# Design review: a nanobody against a YtxH domain-containing protein

Target, a YtxH domain-containing protein from Verrucomicrobiales: MKVNPSGQQVDTMKNYTLTTILGASALALMITSCESPQEEVREEKVEMKADAMEDKADQVRKDAEKNADMKEEQADAVRDNTDNEGAADSIEDNADATRKQGEQKADQIEEQADEVRETE

Starting nanobody: QVQLQESGGGLVQAGGSLRLSCAASGTISNINYMGWYRQAPGKERELVASIFSFGVTVYADSVKGRFTISRDNAKNTVYLQMNSLKPEDTAVYYCAVNLDPRLRNLLAPDYWGQGTQVTVSS

Structure prediction before any mutation:
Amino acid sequence: MKVNPSGQQVDTMKNYTLTTILGASALALMITSCESPQEEVREEKVEMKADAMEDKADQVRKDAEKNADMKEEQADAVRDNTDNEGAADSIEDNADATRKQGEQKADQIEEQADEVRETE
Amino acid sequence: QVQLQESGGGLVQAGGSLRLSCAASGTISNINYMGWYRQAPGKERELVASIFSFGVTVYADSVKGRFTISRDNAKNTVYLQMNSLKPEDTAVYYCAVNLDPRLRNLLAPDYWGQGTQVTVSS
């Protein structure tokens, strides 16, 4: 299948349906494809920056989950080694807060990445 | 290696107060768990109070409301404020720490201090 990568087809094909004369259609295609090398480099740098921010957000989520899992293991140890259920519950509450804070920070970074794509 | 230096023990009358300190030193970057333990003559060592790097504390029932544990992470130092002391608090008090966050046996941290005597007279 030789669909230009939209489905119709490709994302690049979301343009208006235009009624165009043949020469105008060729000119419109040339205008669409006439980005300068400098503009292409800038767009690539913006996308690389946003992608790096999204990778950072994913790492923030992974780190938060790892830290929370370690705290849950410590809550189990407190239960197993002591009768202090309240302290174990407090550790689990702290683990839950760690997950929430990680998700909130990751969401914030992803919103910033979206802003980078929109404004830069 | 971690070295622990305890201070603040001594003799005090019942109802009095003492503050114990324990400074950890060595080639370490983070201490997950710091605790105070005590052992009276003829008794098994018991956990008195402990504190995790994220701030949650554990207290023995016998000291709740009277003892307060705290830590200064910048100095790798743990404190035990002991108020309303009773003769039954008489013991050697030990500081102990664990670097690994996965401490499975709270009675067996990796590093122990030499101990400081606390004696509470009636």

The site is a mostly helical stretch of the target from Met70 to Asn94, with Thr82 and Asn84 in a loop. The nanobody's CDR2 lies against Lys71, Gln74, Val78 and the region from Asn84 to Asn94, while CDR3 meets Met70, Glu73, Gln74, Val78 and Asn81. Numbering is sequential along each chain and follows no antibody scheme.

Nothing here has been measured: all structures and effects on binding are computed. Each mutant is compared with the working design, the best one up to that point.

## 1. R104N

With R104N in CDR3, predicted binding is much weaker. Arg104 only grazes the target's Ala77 and Asn81, yet the mutant cannot be placed with confidence. The arginine's length or charge may matter, though such faint contacts do not explain the loss.

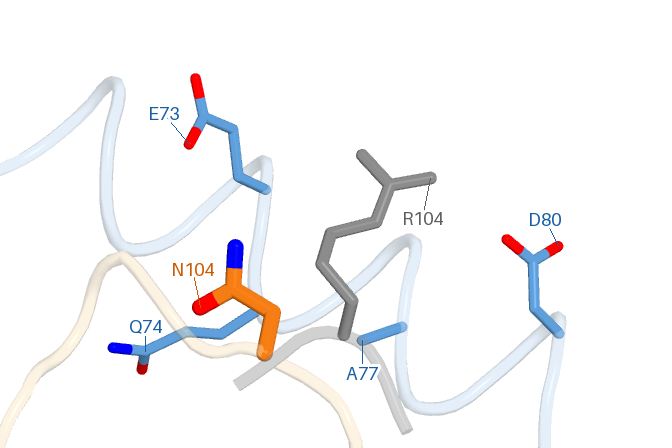
R104N near the target's Glu73, Gln74, Ala77 and Asp80, with the old side chain gray, the new one orange and target residues blue. Only one of the repeated predictions is pictured each time, with dashes for its possible hydrogen bonds; only those that persist from model to model count as bonds in the text.

## 2. D100S

The CDR3 swap D100S is computed to be favorable and enters the working design. Neither residue keeps a steady hold on the target. Elsewhere, the binder's Phe54 gains packing against the target's Gln74, while Pro101 loses its backbone hydrogen bond to that residue. The benefit seems indirect, perhaps from removing a negative charge near an acidic target.

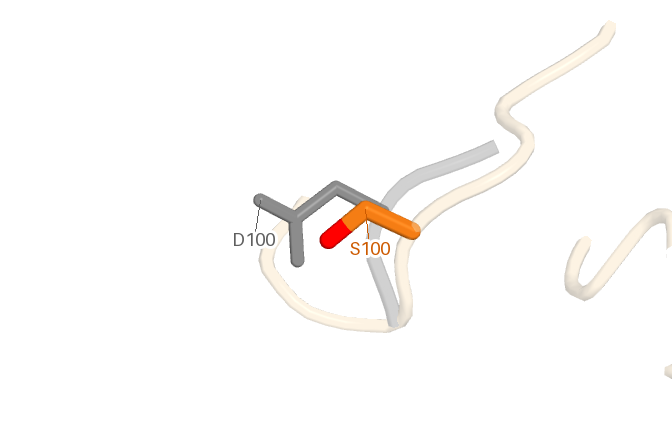
D100S, with no target residue close enough to be drawn.

## 3. V56I

V56I in CDR2 leaves predicted binding about the same, so valine stays. Val56 rests on the target's Ala87, Ser90 and Ile91. The slightly longer isoleucine exchanges Ala87 for Asn94, apparently an even trade.

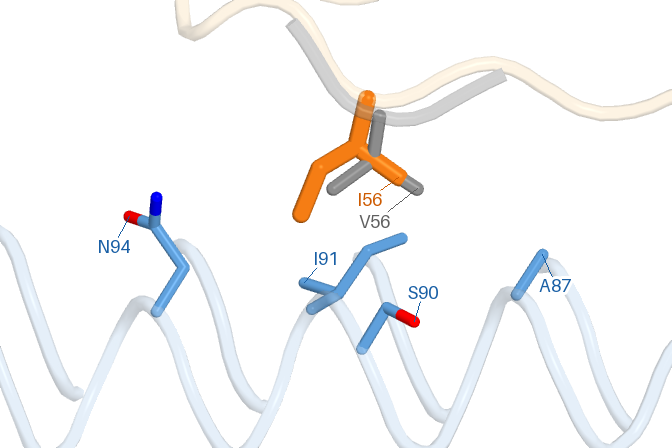
V56I beside the target's Ala87, Ser90, Ile91 and Asn94.

## 4. L107F

Predicted binding is stronger with L107F in CDR3, and the swap joins D100S in the working design. Leucine only brushes the target's Asn81, whereas the phenyl ring packs against it. The binder's Pro101 regains its backbone hydrogen bond to Gln74 and Arg104 forms a salt bridge with Glu73, although Phe54 leaves Gln74. The broad, rigid ring may help seat the whole loop.

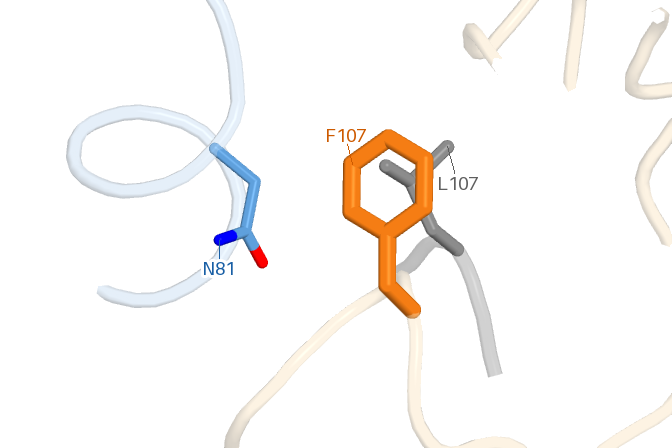
L107F beside the target's Asn81.

## 5. V56I

Repeated with Phe107 in place, V56I is again computed to be neutral and is not kept. Isoleucine still touches the target's Ser90 and Ile91 and reaches Asn94 at the expense of Ala87.

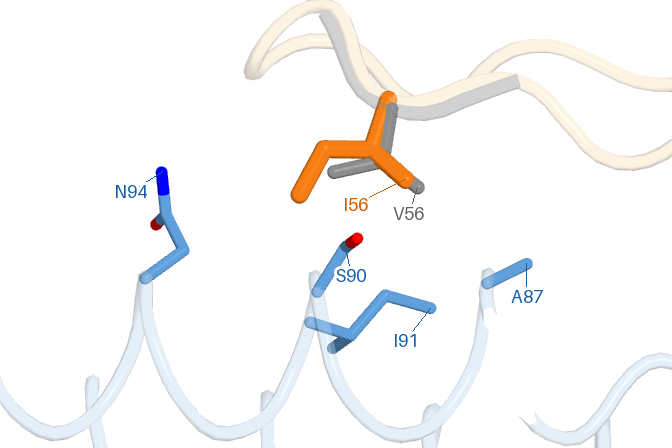
V56I with the target's Ala87, Ser90, Ile91 and Asn94.

## 6. F107M

F107M is computed to be unfavorable. Methionine, like leucine before it, only skims the target's Asn81. The binder's Pro101 loses its bond to Gln74, and Phe54 returns to that residue. This partial reversal of the L107F changes suggests that ring shape matters here beyond hydrophobicity alone.

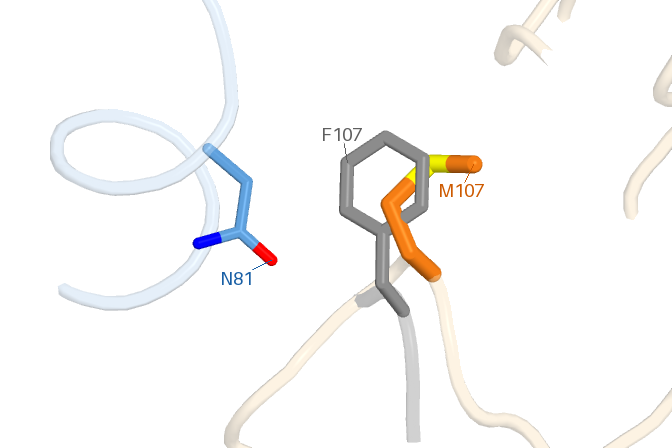
F107M beside the target's Asn81.

## 7. L106V

After L106V in CDR3, predicted binding is far weaker. Leu106 nestles against the target's Ala77, Val78 and Asn81, with a backbone hydrogen bond to Asn81. Valine sits against Gln74 instead, and the binder's Phe107 moves onto Val78. Pro101 loses its bond to Gln74, and the Glu73 salt bridges from Arg102 and Arg104 break, suggesting that the loop slips without leucine.

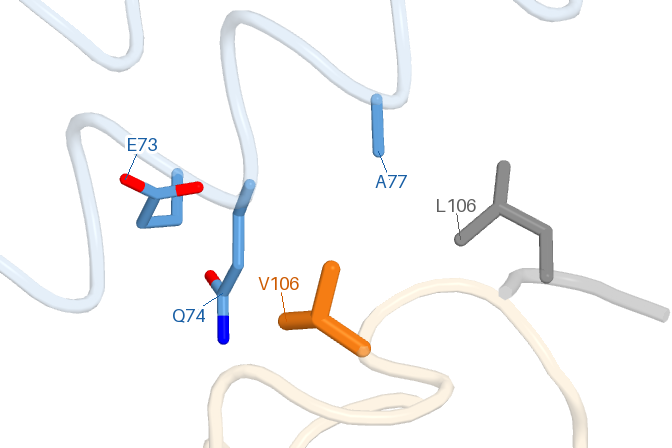
L106V near the target's Glu73, Gln74 and Ala77, with the old binder laid onto the new pose.

## 8. L106I

L106I is also computed to be strongly unfavorable. Isoleucine gives up leucine's contacts for a backbone hydrogen bond to the target's Gln74. The binder's Phe107 reaches Thr82, and Arg104 parts from Glu73. Isoleucine matches leucine in size but, like valine, branches next to the backbone, so shape is the likely problem.

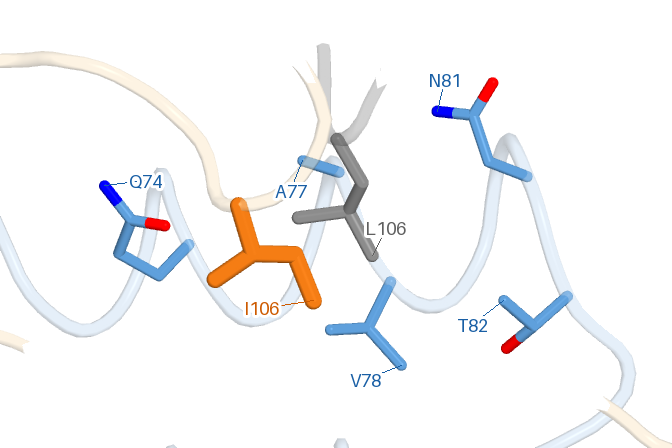
L106I with the target's Gln74, Ala77, Val78, Asn81 and Thr82.

## 9. F54N

The CDR2 swap F54N makes predicted binding much weaker. Phe54 lies across the target's Lys71, Ile91 and Asn94, and without it no reliable pose emerges. A small polar amide probably cannot cover Ile91 and the hydrocarbon stem of Lys71 as the ring does.

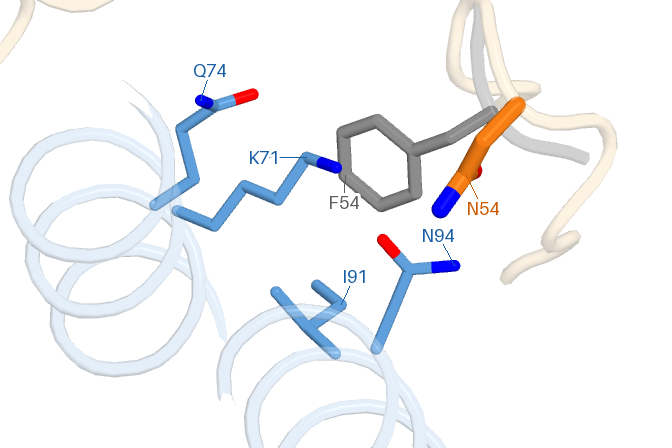
F54N near the target's Lys71, Gln74, Ile91 and Asn94, with the mutant laid onto the earlier design's pose.

## 10. Y59F

Predicted binding is essentially unchanged by Y59F in CDR2, and tyrosine is retained. Either residue bonds to the target's Asn84 through its backbone, which would explain why the hydroxyl is dispensable.

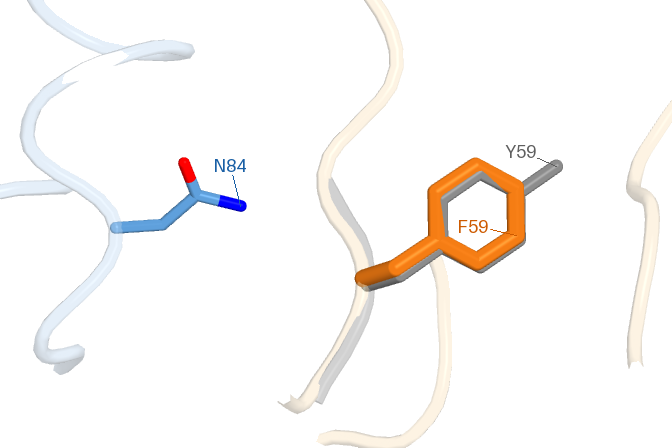
Y59F beside the target's Asn84.

## 11. T57V

T57V, also in CDR2, is computed to be neutral and is not carried forward. Threonine and the similarly shaped valine both make only glancing contact with the target's Ala87, so replacing hydroxyl with methyl changes little at the interface.

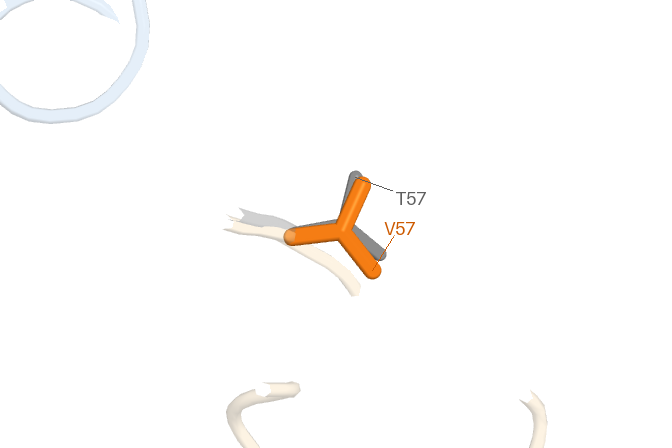
T57V, with no target residue close enough to be drawn.

## 12. V56H

For V56H, predicted binding is far weaker. Valine's fit against the target's Ala87, Ser90 and Ile91 gives way to an uncertain pose. A position that accepts isoleucine may be unable to accommodate a wider, polar ring.

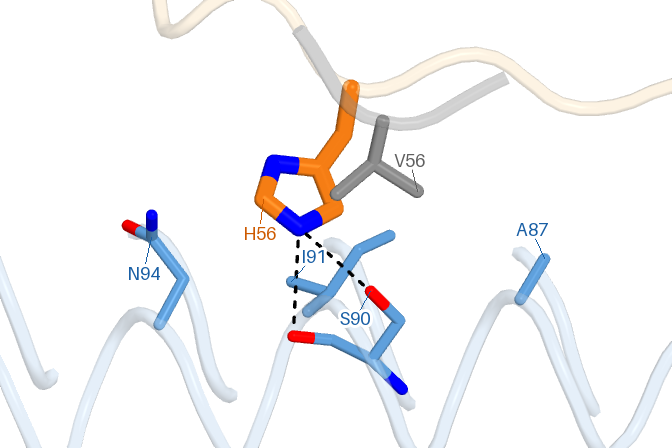
V56H near the target's Ala87, Ser90, Ile91 and Asn94.

## 13. P101S

P101S in CDR3 is computed to be unfavorable. Serine keeps proline's packing against the target's Met70 and its backbone hydrogen bond to Gln74, so the contacts offer no explanation. Proline may help by stiffening the loop.

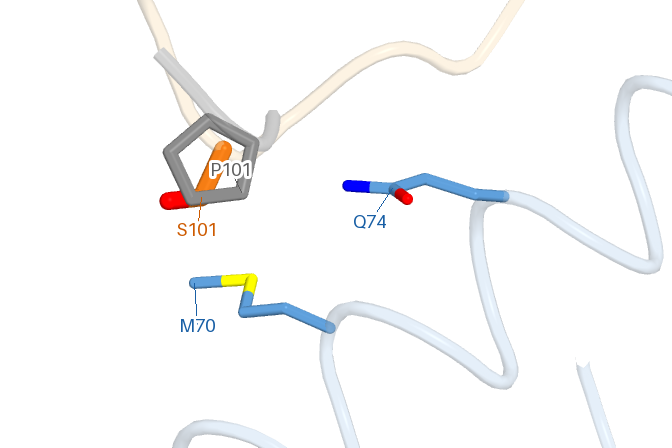
P101S beside the target's Met70 and Gln74.

## 14. R102G

With R102G in CDR3, predicted binding becomes much weaker. Arg102 leans on the target's Met70 and pairs its charge with Glu73, while glycine makes no lasting contact. CDR2 loosens too: Phe52 leaves the target's Val78, Val56 leaves Ala87 and Val58 leaves Asn84. The arginine seems to steady the whole pose, though glycine's flexibility could contribute to the loss.

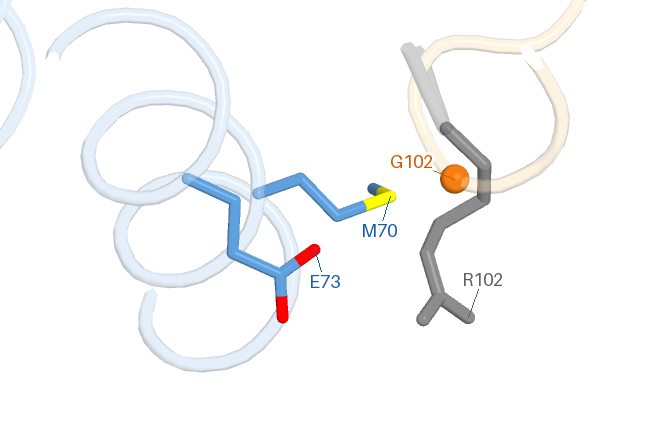
R102G beside the target's Met70 and Glu73.

## 15. N105Y

The CDR3 swap N105Y is computed to be strongly unfavorable. Asn105 lies at the edge of the target's Ala77 and Asn81, and the mutant has no dependable placement. These light contacts do not account for the result; tyrosine may crowd or reshape the loop.

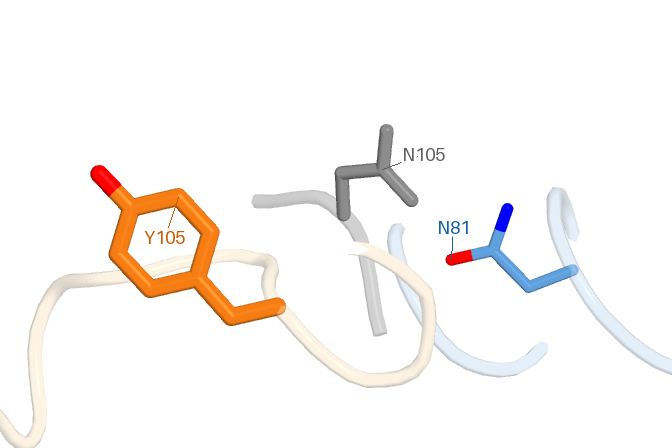
N105Y near the target's Asn81, with the mutant laid onto the earlier design's pose.

## 16. V56Q

V56Q gives weaker predicted binding. Glutamine keeps valine's contacts with the target's Ser90 and Ile91 but loses Ala87, and the binder's Arg102 comes off Met70. Isoleucine also loses Ala87 at no computed cost, so polarity or flexibility is the likelier cause.

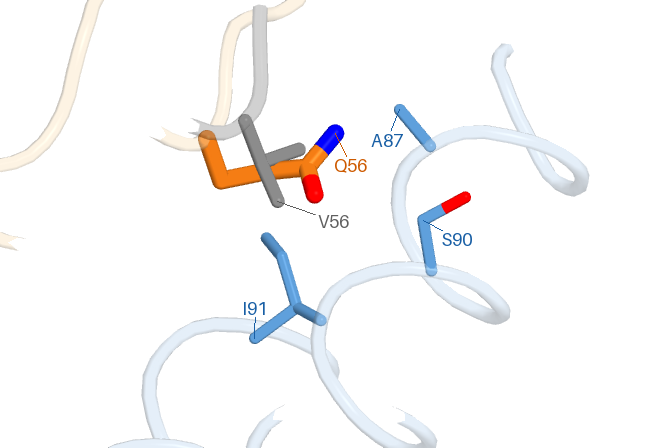
V56Q beside the target's Ala87, Ser90 and Ile91.

## The resulting design

The best design carries D100S and L107F. Its predicted binding is much stronger than that of the starting nanobody, and its modelled interface is moderately confident.

Final sequence: QVQLQESGGGLVQAGGSLRLSCAASGTISNINYMGWYRQAPGKERELVASIFSFGVTVYADSVKGRFTISRDNAKNTVYLQMNSLKPEDTAVYYCAVNLSPRLRNLFAPDYWGQGTQVTVSS

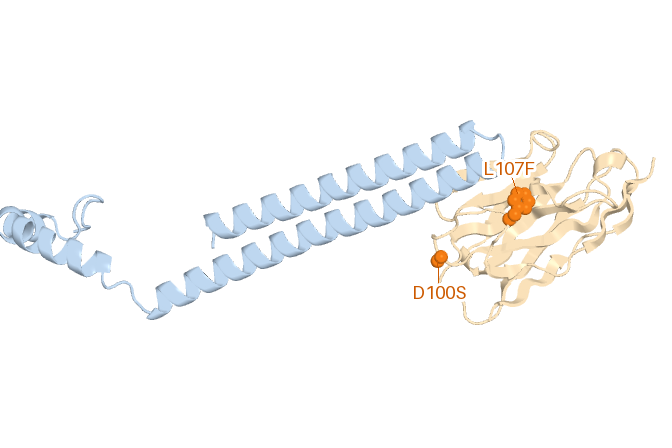
The final complex, with the target pale blue, the binder pale orange and the side chains at the D100S and L107F swaps shown as orange spheres.

## What this target wants

In CDR2, the predictions favor nonpolar side chains around the target's Ile91: phenylalanine at binder position 54, and valine or isoleucine at 56. The binder's Phe52 and Val58 extend this packing to Val78, and CDR1's Asn32 hydrogen-bonds to Gln74, though none of these was varied. Positions 57 and 59 tolerate conservative swaps.

In CDR3, they favor arginines at 102 and 104 facing the target's Glu73, leucine at 106 against Ala77, Val78 and Asn81, and phenylalanine at 107 against Asn81. Proline at 101 and serine in place of aspartate at 100 are also preferred, probably for indirect reasons.

The predictions argue against polar replacements at 54 and 56, serine at 101, shortening either arginine, tyrosine at 105, β-branched residues at 106 and flexible chains at 107. Light contact does not make a position free to change: the swaps at 104 and 105 are among the most costly to predicted binding.